Mutational analysis of an antibody Fv designed against a staphylococcal enzyme IIA

The target was the mannitol-specific phosphotransferase enzyme IIA component of Staphylococcus aureus.

Target sequence: SELFSNDNIFLNVNVNSQNEAIEKAGKALVDSGAVTDAYIQAMKDREQVVSTFMGNGLAIPHGTDEAKTNVIHSGLTLLQIPEGVDWDGEVVKVVVGIAGKDGEHLDLLSKIAITFSEEENVDRIVQAKSAEEIKQVFEEADA

Starting Fv, with its heavy (H:) and light (L:) chains each numbered sequentially: VH: QVQLVQSGAEVKKPGASVKVSCKASGYSFTSYTYHWVRQAPGQGLEWMGYIIATLDTQKYNEKFRGKATMTSDTSASTAYMELSSLRSDDTAVYYCARGQDLPGGLDYWGQGTTVTVSS VL: DIVMTQSPSTLSASVGDRVTITCKASQDVYKRFAWYQQKPGKAPKLLISDATKLQSGVPSRFSGSGSGTEFTLTISSLQPDDFATYFCQQQDLLSLTFGQGTKLEIK

Computed backbone of the complex, before any changes:
């Protein structure tokens, strides 16, 4: 299915910290029915093991291996944070929260990596004024 | 116990093909990626690509695109790699390895399969 | 492609020595980095993931450090079982690259 819809893209998000960004991404995954509430803490725990900062203003918080039992179905959420948020000394402007079962999160990560490997695409996503513009960037990169 | 067991050594002539198997046991096969790594005699390690079994999705090192074909059989908990149009410089040990959470490294390896291509 | 360059290519040392192996990446790989040990005729064994995370069952005399473009594997007091070839490796979401290897030999 499609990576993103209007229901899992959040524009102009303001957060004051890494933890707040992770919590908002996790809450969106909970609200979509993809994960249980416990998944949010698992995402914070996973970040403490090794940061999910991928470069180019992108972070991809997801849960620990132990948190697979908290995943109901695969899910994504994208937070556009134009003002940026500190991520252990780096500036993050896009947070993609990820949940997946049975290797599905790895496929989702791969598709996101293709898109974010081009700085042009990152700039387009950060500057987008609608969820539709963000979806277009992913559709063009996936083609 | 987590285990990856590969098929036995193969001797082939140039132009032939070979299919190497990698059978997993002791864990849920579908929860991981399966990587293939080549080591020519006296040489270092060379990553060939991986497969995500449940999605039948592969990522190849571009050097091996068209040369290697990675597949899996989830009912048999087995990953496969087929090499086509073998040449003498394909002589190597071929390893399968299980991928951890990214970026987690390759935590379990098969014993390796020696493929010898002789003219 | 990201090139991983190890130094030295060969290292001779005695039991009890402190040894250091270095790996340099051609571009920033953050902490997406691992170390492996390989003995003759055997598969590689993962020692350290995420630049510094010691794998279960690996002796505490092994440690990893670094981030970005320069990484170090240290063995604090060399044991007979440690004579082997060591490989560094980076992994981004699209590819995986090994260094050329460092052979650690008994002096």
């Amino acid at each position: 299915s499609e990576l993103f819809s209007n229901d899992n893209i959040f524009l102009n998000v303001n957060v004051n910290s890494q933890n707040e960004a992770i919590e908002k991404a996790g809450k969106a995954l909970v609200d979509s029915g993809a994960v249980t509430d416990a998944y949010i803490q698992a995402m914070k725990d996973r970040e403490q093991v090794v940061s999910t900062f991928m470069g180019n203003g992108l972070a991809i918080p997801h849960g620990t291996d132990e948190a697979k039992t908290n995943v109901i179905h695969s899910g994504l959420t994208l937070l556009q944070i134009p003002e940026g948020v500190d991520w252990d000394g780096e500036v993050v402007k896009v947070v993609v929260g990820i949940a997946g079962k049975d290797g599905e999160h790895l496929d989702l990560l791969s598709k996101i990596a293709i898109t974010f490997s081009e700085e042009e695409n990152v700039d387009r996503i950060v500057q987008a004024k609608s969820a539709e513009e963000i979806k277009q960037v992913f559709e063009e990169a996936d083609a | 116990q987590v285990q990856l067991v590969q098929s036995g050594a193969e001797v082939k002539k140039p132009g032939a093909s070979v299919k190497v198997s990698c059978k997993a046991s002791g864990y849920s096969f579908t929860s991981y990626t399966y990587h293939w790594v080549r080591q020519a005699p006296g040489q270092g390690l060379e990553w060939m690509g991986y497969i995500i079994a449940t999605l039948d999705t592969q990522k190849y090192n571009e050097k091996f695109r068209g040369k290697a074909t990675m597949t899996s059989d989830t009912s048999a908990s087995t990953a496969y790699m087929e090499l086509s149009s073998l040449r003498s410089d394909d002589t190597a040990v071929y390893y399968c390895a299980r991928g951890q959470d990214l970026p987690g490294g390759l935590d379990y390896w098969g014993q390796g399969t020696t493929v010898t291509v002789s003219s | 492609d990201i090139v991983m360059t190890q130094s030295p290519s060969t290292l001779s040392a005695s039991v009890g020595d402190r040894v250091t192996i270095t790996c340099k990446a051609s571009q920033d790989v953050y902490k997406r980095f691992a170390w492996y040990q390989q003995k003759p005729g055997k598969a590689p064994k993962l020692l350290i993931s995420d630049a510094t995370k010691l794998q279960s069952g690996v002796p505490s005399r092994f440690s990893g450090s670094g981030s970005g473009t320069e990484f170090t594997l240290t063995i604090s007091s060399l044991q007979p079982d440690d004579f082997a070839t060591y490989f560094c490796q980076q992994q981004d979401l699209l590819s995986l690259t090994f260094g050329q290897g460092t052979k650690l030999e008994i002096k």

All structures and effects were computed rather than measured, each effect by comparing how favorably the predicted interfaces were rated.

(1) The first mutant, with isoleucine in place of H:Thr30 and leucine in place of H:Pro103, was predicted to stabilize the complex and became the working design. The proline, in CDR-H3, had made no lasting contact, whereas the leucine lay against target Thr52 and Met54, plausibly burying nonpolar surface. In CDR-H1, the threonine had only grazed target Asp102 and Gly103, while the isoleucine rested on that aspartate. This comparison alone could not separate the two contributions.

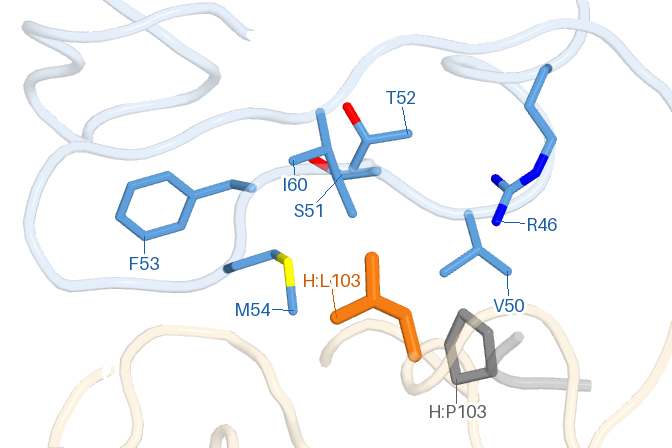
Leucine (new side chain, orange) in place of H:Pro103 (old side chain, gray), with target residues including Thr52 and Met54 in blue. Here and below, any dashes link polar atoms that lie close in one sampled model; the description keeps to bonds found in a majority of the models.

(2) Alanine in place of H:Thr33, together with leucine in place of H:Gln100, left predicted stability about the same, and neither was kept. The smaller CDR-H1 side chain gave up most of its packing against target Leu106, while the CDR-H3 position exchanged a marginal contact with target Arg46 for one with Val49. New hydrogen bonds from H:Ser31 to target Asp65 and from H:Asp101 to target His105 may have offset the loss.

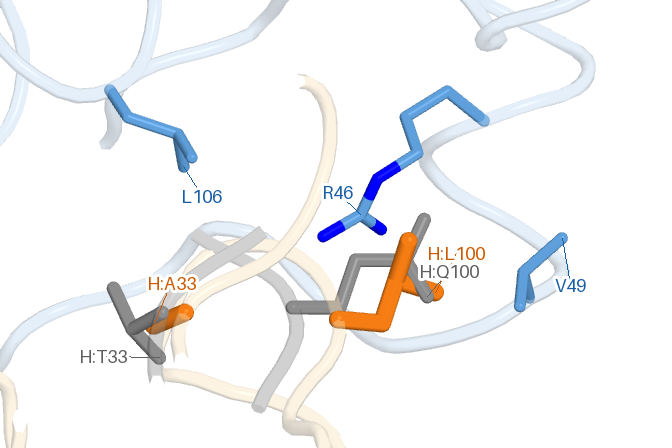
Alanine in place of H:Thr33 and leucine in place of H:Gln100, with target Arg46, Val49 and Leu106.

(3) Restoring threonine in place of H:Ile30 had no appreciable predicted effect, so the working design retained isoleucine. Packing against target Asp102 dwindled to a light touch, and H:Thr54 lost a hydrogen bond to target Asp107 as H:Ser31 gained one to target Lys68. Because this mutant differed from the start only by H:Leu103, it pointed to that leucine as the source of the first gain.

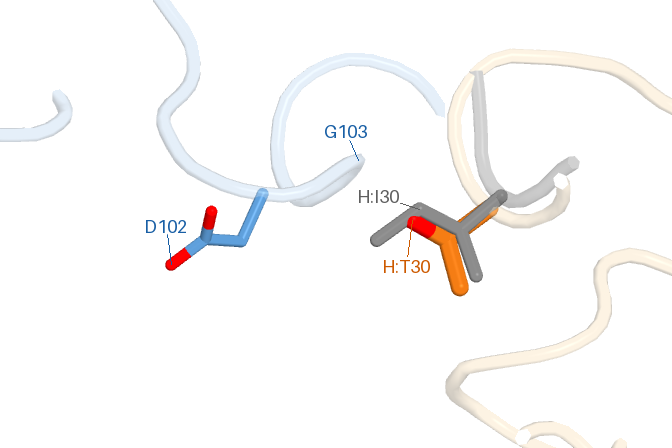
Threonine in place of H:Ile30, beside target Asp102 and Gly103.

(4) With threonine in place of H:Ser28 and serine in place of H:Thr54, the complex was predicted to be about as stable as before, and the pair was set aside. Neither residue at H:28, in CDR-H1, engaged the target consistently. In CDR-H2, the serine lost the threonine's hydrogen bond to target Asp107 and merely skirted the target's Asp102 to Glu104 loop. H:Thr57 bonded to Asp107 instead, perhaps compensating.

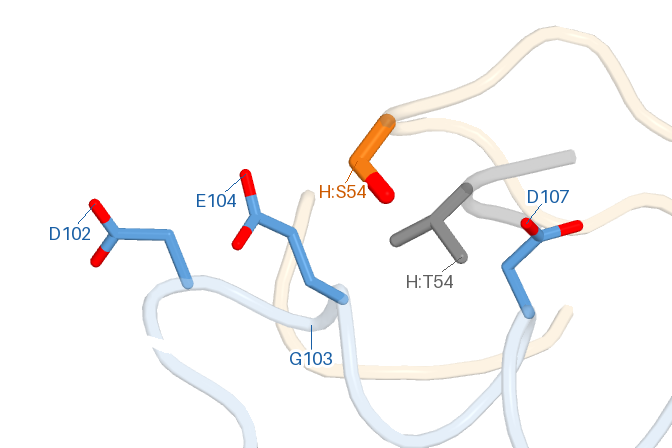
Serine in place of H:Thr54, with target Asp102, Gly103, Glu104 and Asp107.

(5) Threonine in place of H:Ile30, now combined with glutamate in place of H:Gln100, was predicted to stabilize the complex slightly, and both mutations were carried forward. The threonine preserved the packing against target Asp102 and added a hydrogen bond between its backbone and that of target Gly103, while H:Ser31 bonded to target Asp65. The glutamate, like the glutamine, hardly reached target Arg46. Since the threonine alone had been neutral, the glutamate or the combination probably mattered. Attraction to the arginine was conceivable, but the glutamate formed no salt bridge to explain the gain.

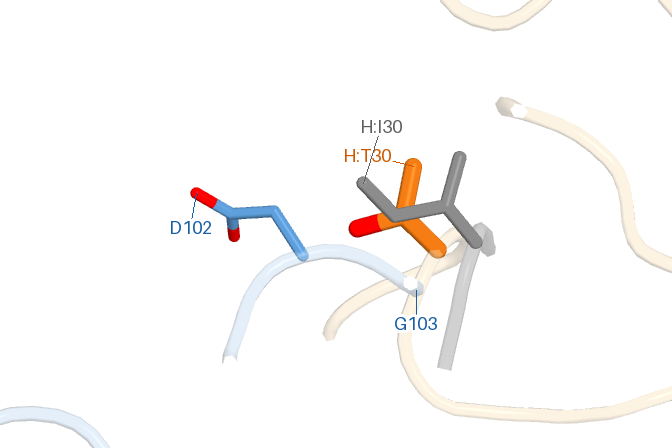
Threonine in place of H:Ile30, next to target Asp102 and Gly103.

(6) Alanine in place of L:Lys53 was predicted neither to stabilize nor to destabilize the complex, and was not adopted. The CDR-L2 lysine had leaned on target Val49 and hydrogen-bonded to the backbones of Gln48 and Val49, whereas the alanine held no persistent contact. Either those interactions were worth little, or gains elsewhere balanced them, among them a bond from L:Arg32 to the backbone of target Phe53.

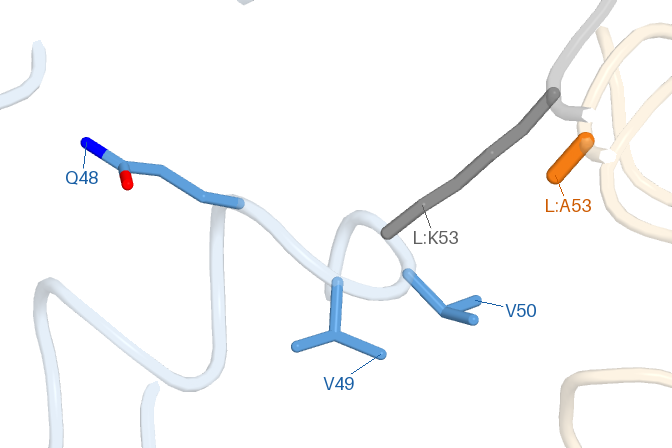
Alanine in place of L:Lys53, with target Gln48, Val49 and Val50.

(7) Phenylalanine in place of L:Lys53 made little difference to predicted stability, and the lysine stayed. The ring lay across target Val49 and Val50, a reasonable match for two nonpolar side chains, but could not reproduce the lysine's hydrogen bonds. The exchange of polar for hydrophobic contact appeared to be roughly even.

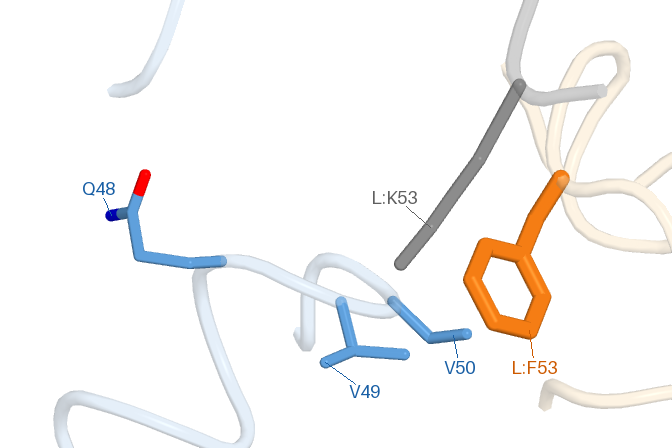
Phenylalanine in place of L:Lys53, beside target Gln48, Val49 and Val50.

(8) The mutant with serine in place of H:Leu55 was predicted to stabilize the complex slightly and became the working design. The CDR-H2 leucine had pressed against Asp107 on a target helix, and the serine hydrogen-bonded to that residue instead. A hydroxyl probably suited the carboxylate better than a hydrocarbon, which could shield it from water without offering a polar partner. Elsewhere, L:Leu93 gained contact with target Ala113, although L:Asp28 came near the similarly charged target Glu90.

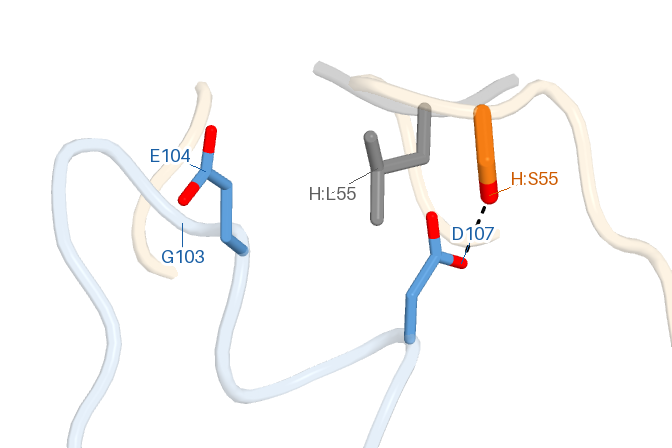
Serine in place of H:Leu55, with target Gly103, Glu104 and Asp107.

(9) Leucine in place of L:Lys53 was predicted to be essentially neutral and was dropped. The lysine had rested against target Val49, while the leucine only brushed Val49 and Val50. CDR-H3 also changed partners: H:Asp101 traded its salt bridge with target Arg46 and hydrogen bond to His62 for contacts with His105, and H:Glu100 paired with target Lys68. With three different replacements all neutral, L:53 seemed a tolerant position.

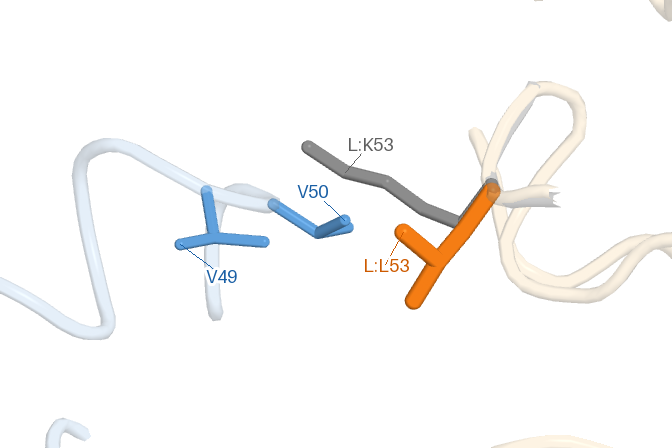
Leucine in place of L:Lys53, with target Val49 and Val50 and the previous binder superimposed on the new pose.

(10) Glycine in place of L:Asp50 was predicted to stabilize the complex and entered the working design. The CDR-L2 aspartate had sat against target Val50, which the glycine scarcely reached, and no contacts changed elsewhere. The benefit therefore probably came from removing an unfavorable contact, since a carboxylate held against a valine sheds water without gaining a hydrogen bond or countercharge.

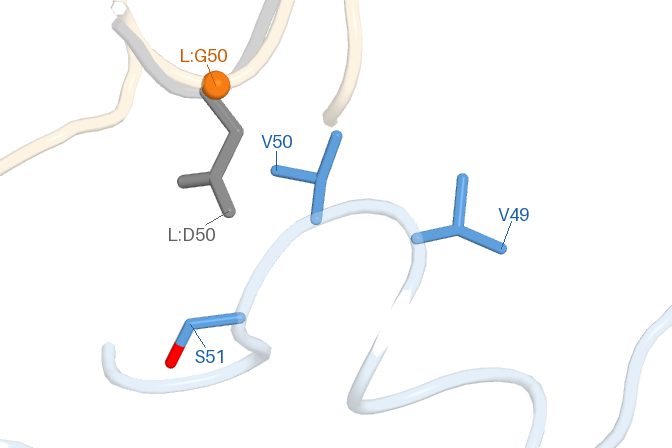
Glycine in place of L:Asp50, with target Val49, Val50 and Ser51.

(11) Histidine in place of H:Leu103 was predicted to destabilize the complex, so the leucine was retained. The histidine kept contact with target Met54, exchanged Thr52 for Ile60 and hydrogen-bonded to Arg46. Meanwhile, H:Asp101 lost its packing against target His62, and H:Ser31 lost its bond to target Asp65, which now lay close to the acidic H:Glu100. The new hydrogen bond apparently did not repay these disturbances and the cost of setting a polar ring on a largely nonpolar patch.

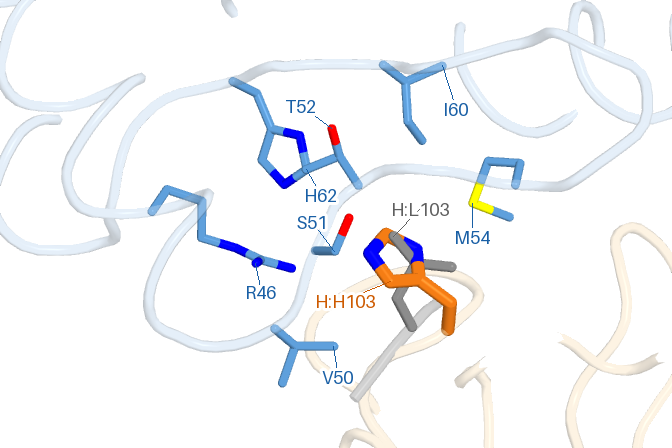
Histidine in place of H:Leu103, among target Arg46, Thr52, Met54, Ile60 and His62.

(12) Aspartate in place of H:Ser31 left the predicted stability of the complex much as it was and was not taken further. The CDR-H1 serine had hydrogen-bonded to target Asp65. The aspartate instead formed a salt bridge with target Lys68 and bonded to the backbones of Asp102 and Gly103, but it also brought negative charge close to Asp65 and Asp102. Attraction and repulsion may have cancelled on this mixed surface.

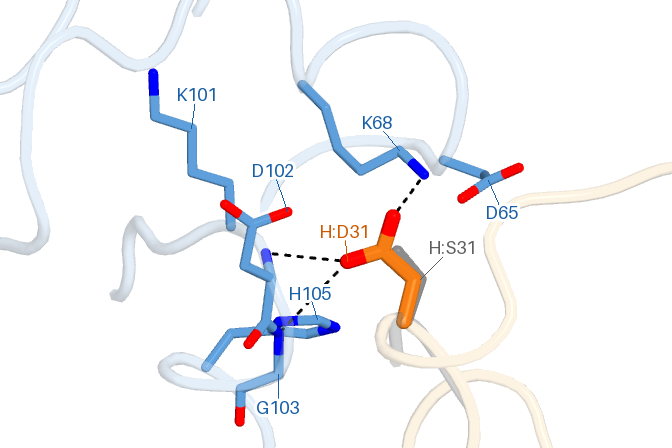
Aspartate in place of H:Ser31, with target Asp65, Lys68, Asp102 and Gly103.

(13) Lysine in place of L:Arg32 produced no clear shift in predicted stability, and the arginine remained. Both CDR-L1 residues lay along target Met54 and hydrogen-bonded to its backbone. A long side chain ending in a hydrogen-bond donor thus seemed sufficient, whichever basic group it carried.

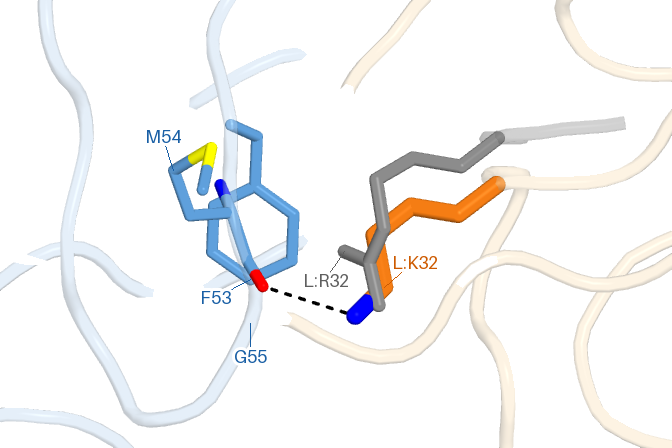
Lysine in place of L:Arg32, beside target Phe53, Met54 and Gly55.

(14) Isoleucine in place of H:Thr30, paired with aspartate in place of H:Ser31, was predicted to leave stability about unchanged, and neither was kept. The isoleucine still touched target Asp102 but lacked the threonine's hydrogen bonds to that loop. The aspartate again paired with target Lys68 and bonded to the Gly103 backbone while lying near Asp65, so gains and losses presumably balanced.

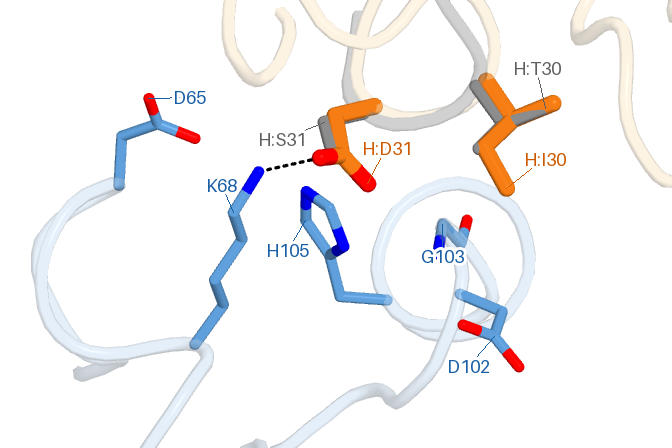
Aspartate in place of H:Ser31 and isoleucine in place of H:Thr30, with target Asp65, Lys68, Asp102 and Gly103.

The best design overall was mutant 10, which differed from the start by H:Ser55, H:Glu100, H:Leu103 and L:Gly50. Together these mutations were predicted to stabilize the complex greatly, although confidence in the modelled interface was only moderate.

Final sequence: VH: QVQLVQSGAEVKKPGASVKVSCKASGYSFTSYTYHWVRQAPGQGLEWMGYIIATSDTQKYNEKFRGKATMTSDTSASTAYMELSSLRSDDTAVYYCARGEDLLGGLDYWGQGTTVTVSS VL: DIVMTQSPSTLSASVGDRVTITCKASQDVYKRFAWYQQKPGKAPKLLISGATKLQSGVPSRFSGSGSGTEFTLTISSLQPDDFATYFCQQQDLLSLTFGQGTKLEIK

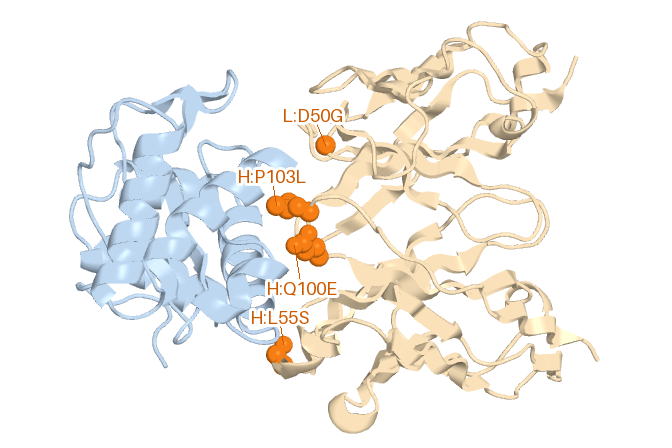
The final complex, with the target in pale blue, the binder in pale orange and side chains that differ from the start as orange spheres.

The predictions favored a binder that met the target's nonpolar surfaces with aliphatic or aromatic side chains. Leucine was preferred to proline or histidine at H:103, against target Thr52 and Met54. Further packing came from L:Tyr30 on target Phe53, L:Leu93 on target Met54 and Ala113, and H:Ile52, H:Leu102 and L:Leu94 on target Leu106, Leu109 and Ile114, respectively. These five positions were never varied, nor was H:Asp101, which paired with target Arg46 and His62.

At the acidic sites, the favored design used hydroxyl groups: H:Ser55 for target Asp107, and H:Ser31 and H:Tyr32 for target Asp65. Either arginine or lysine at L:32 satisfied the backbone of target Met54, H:30 and L:53 tolerated the alternatives tried, and glutamate at H:100 offered at most a small benefit. The predictions argued against a carboxylate facing target Val50, a bulky hydrocarbon facing target Asp107 and a polar ring at H:103.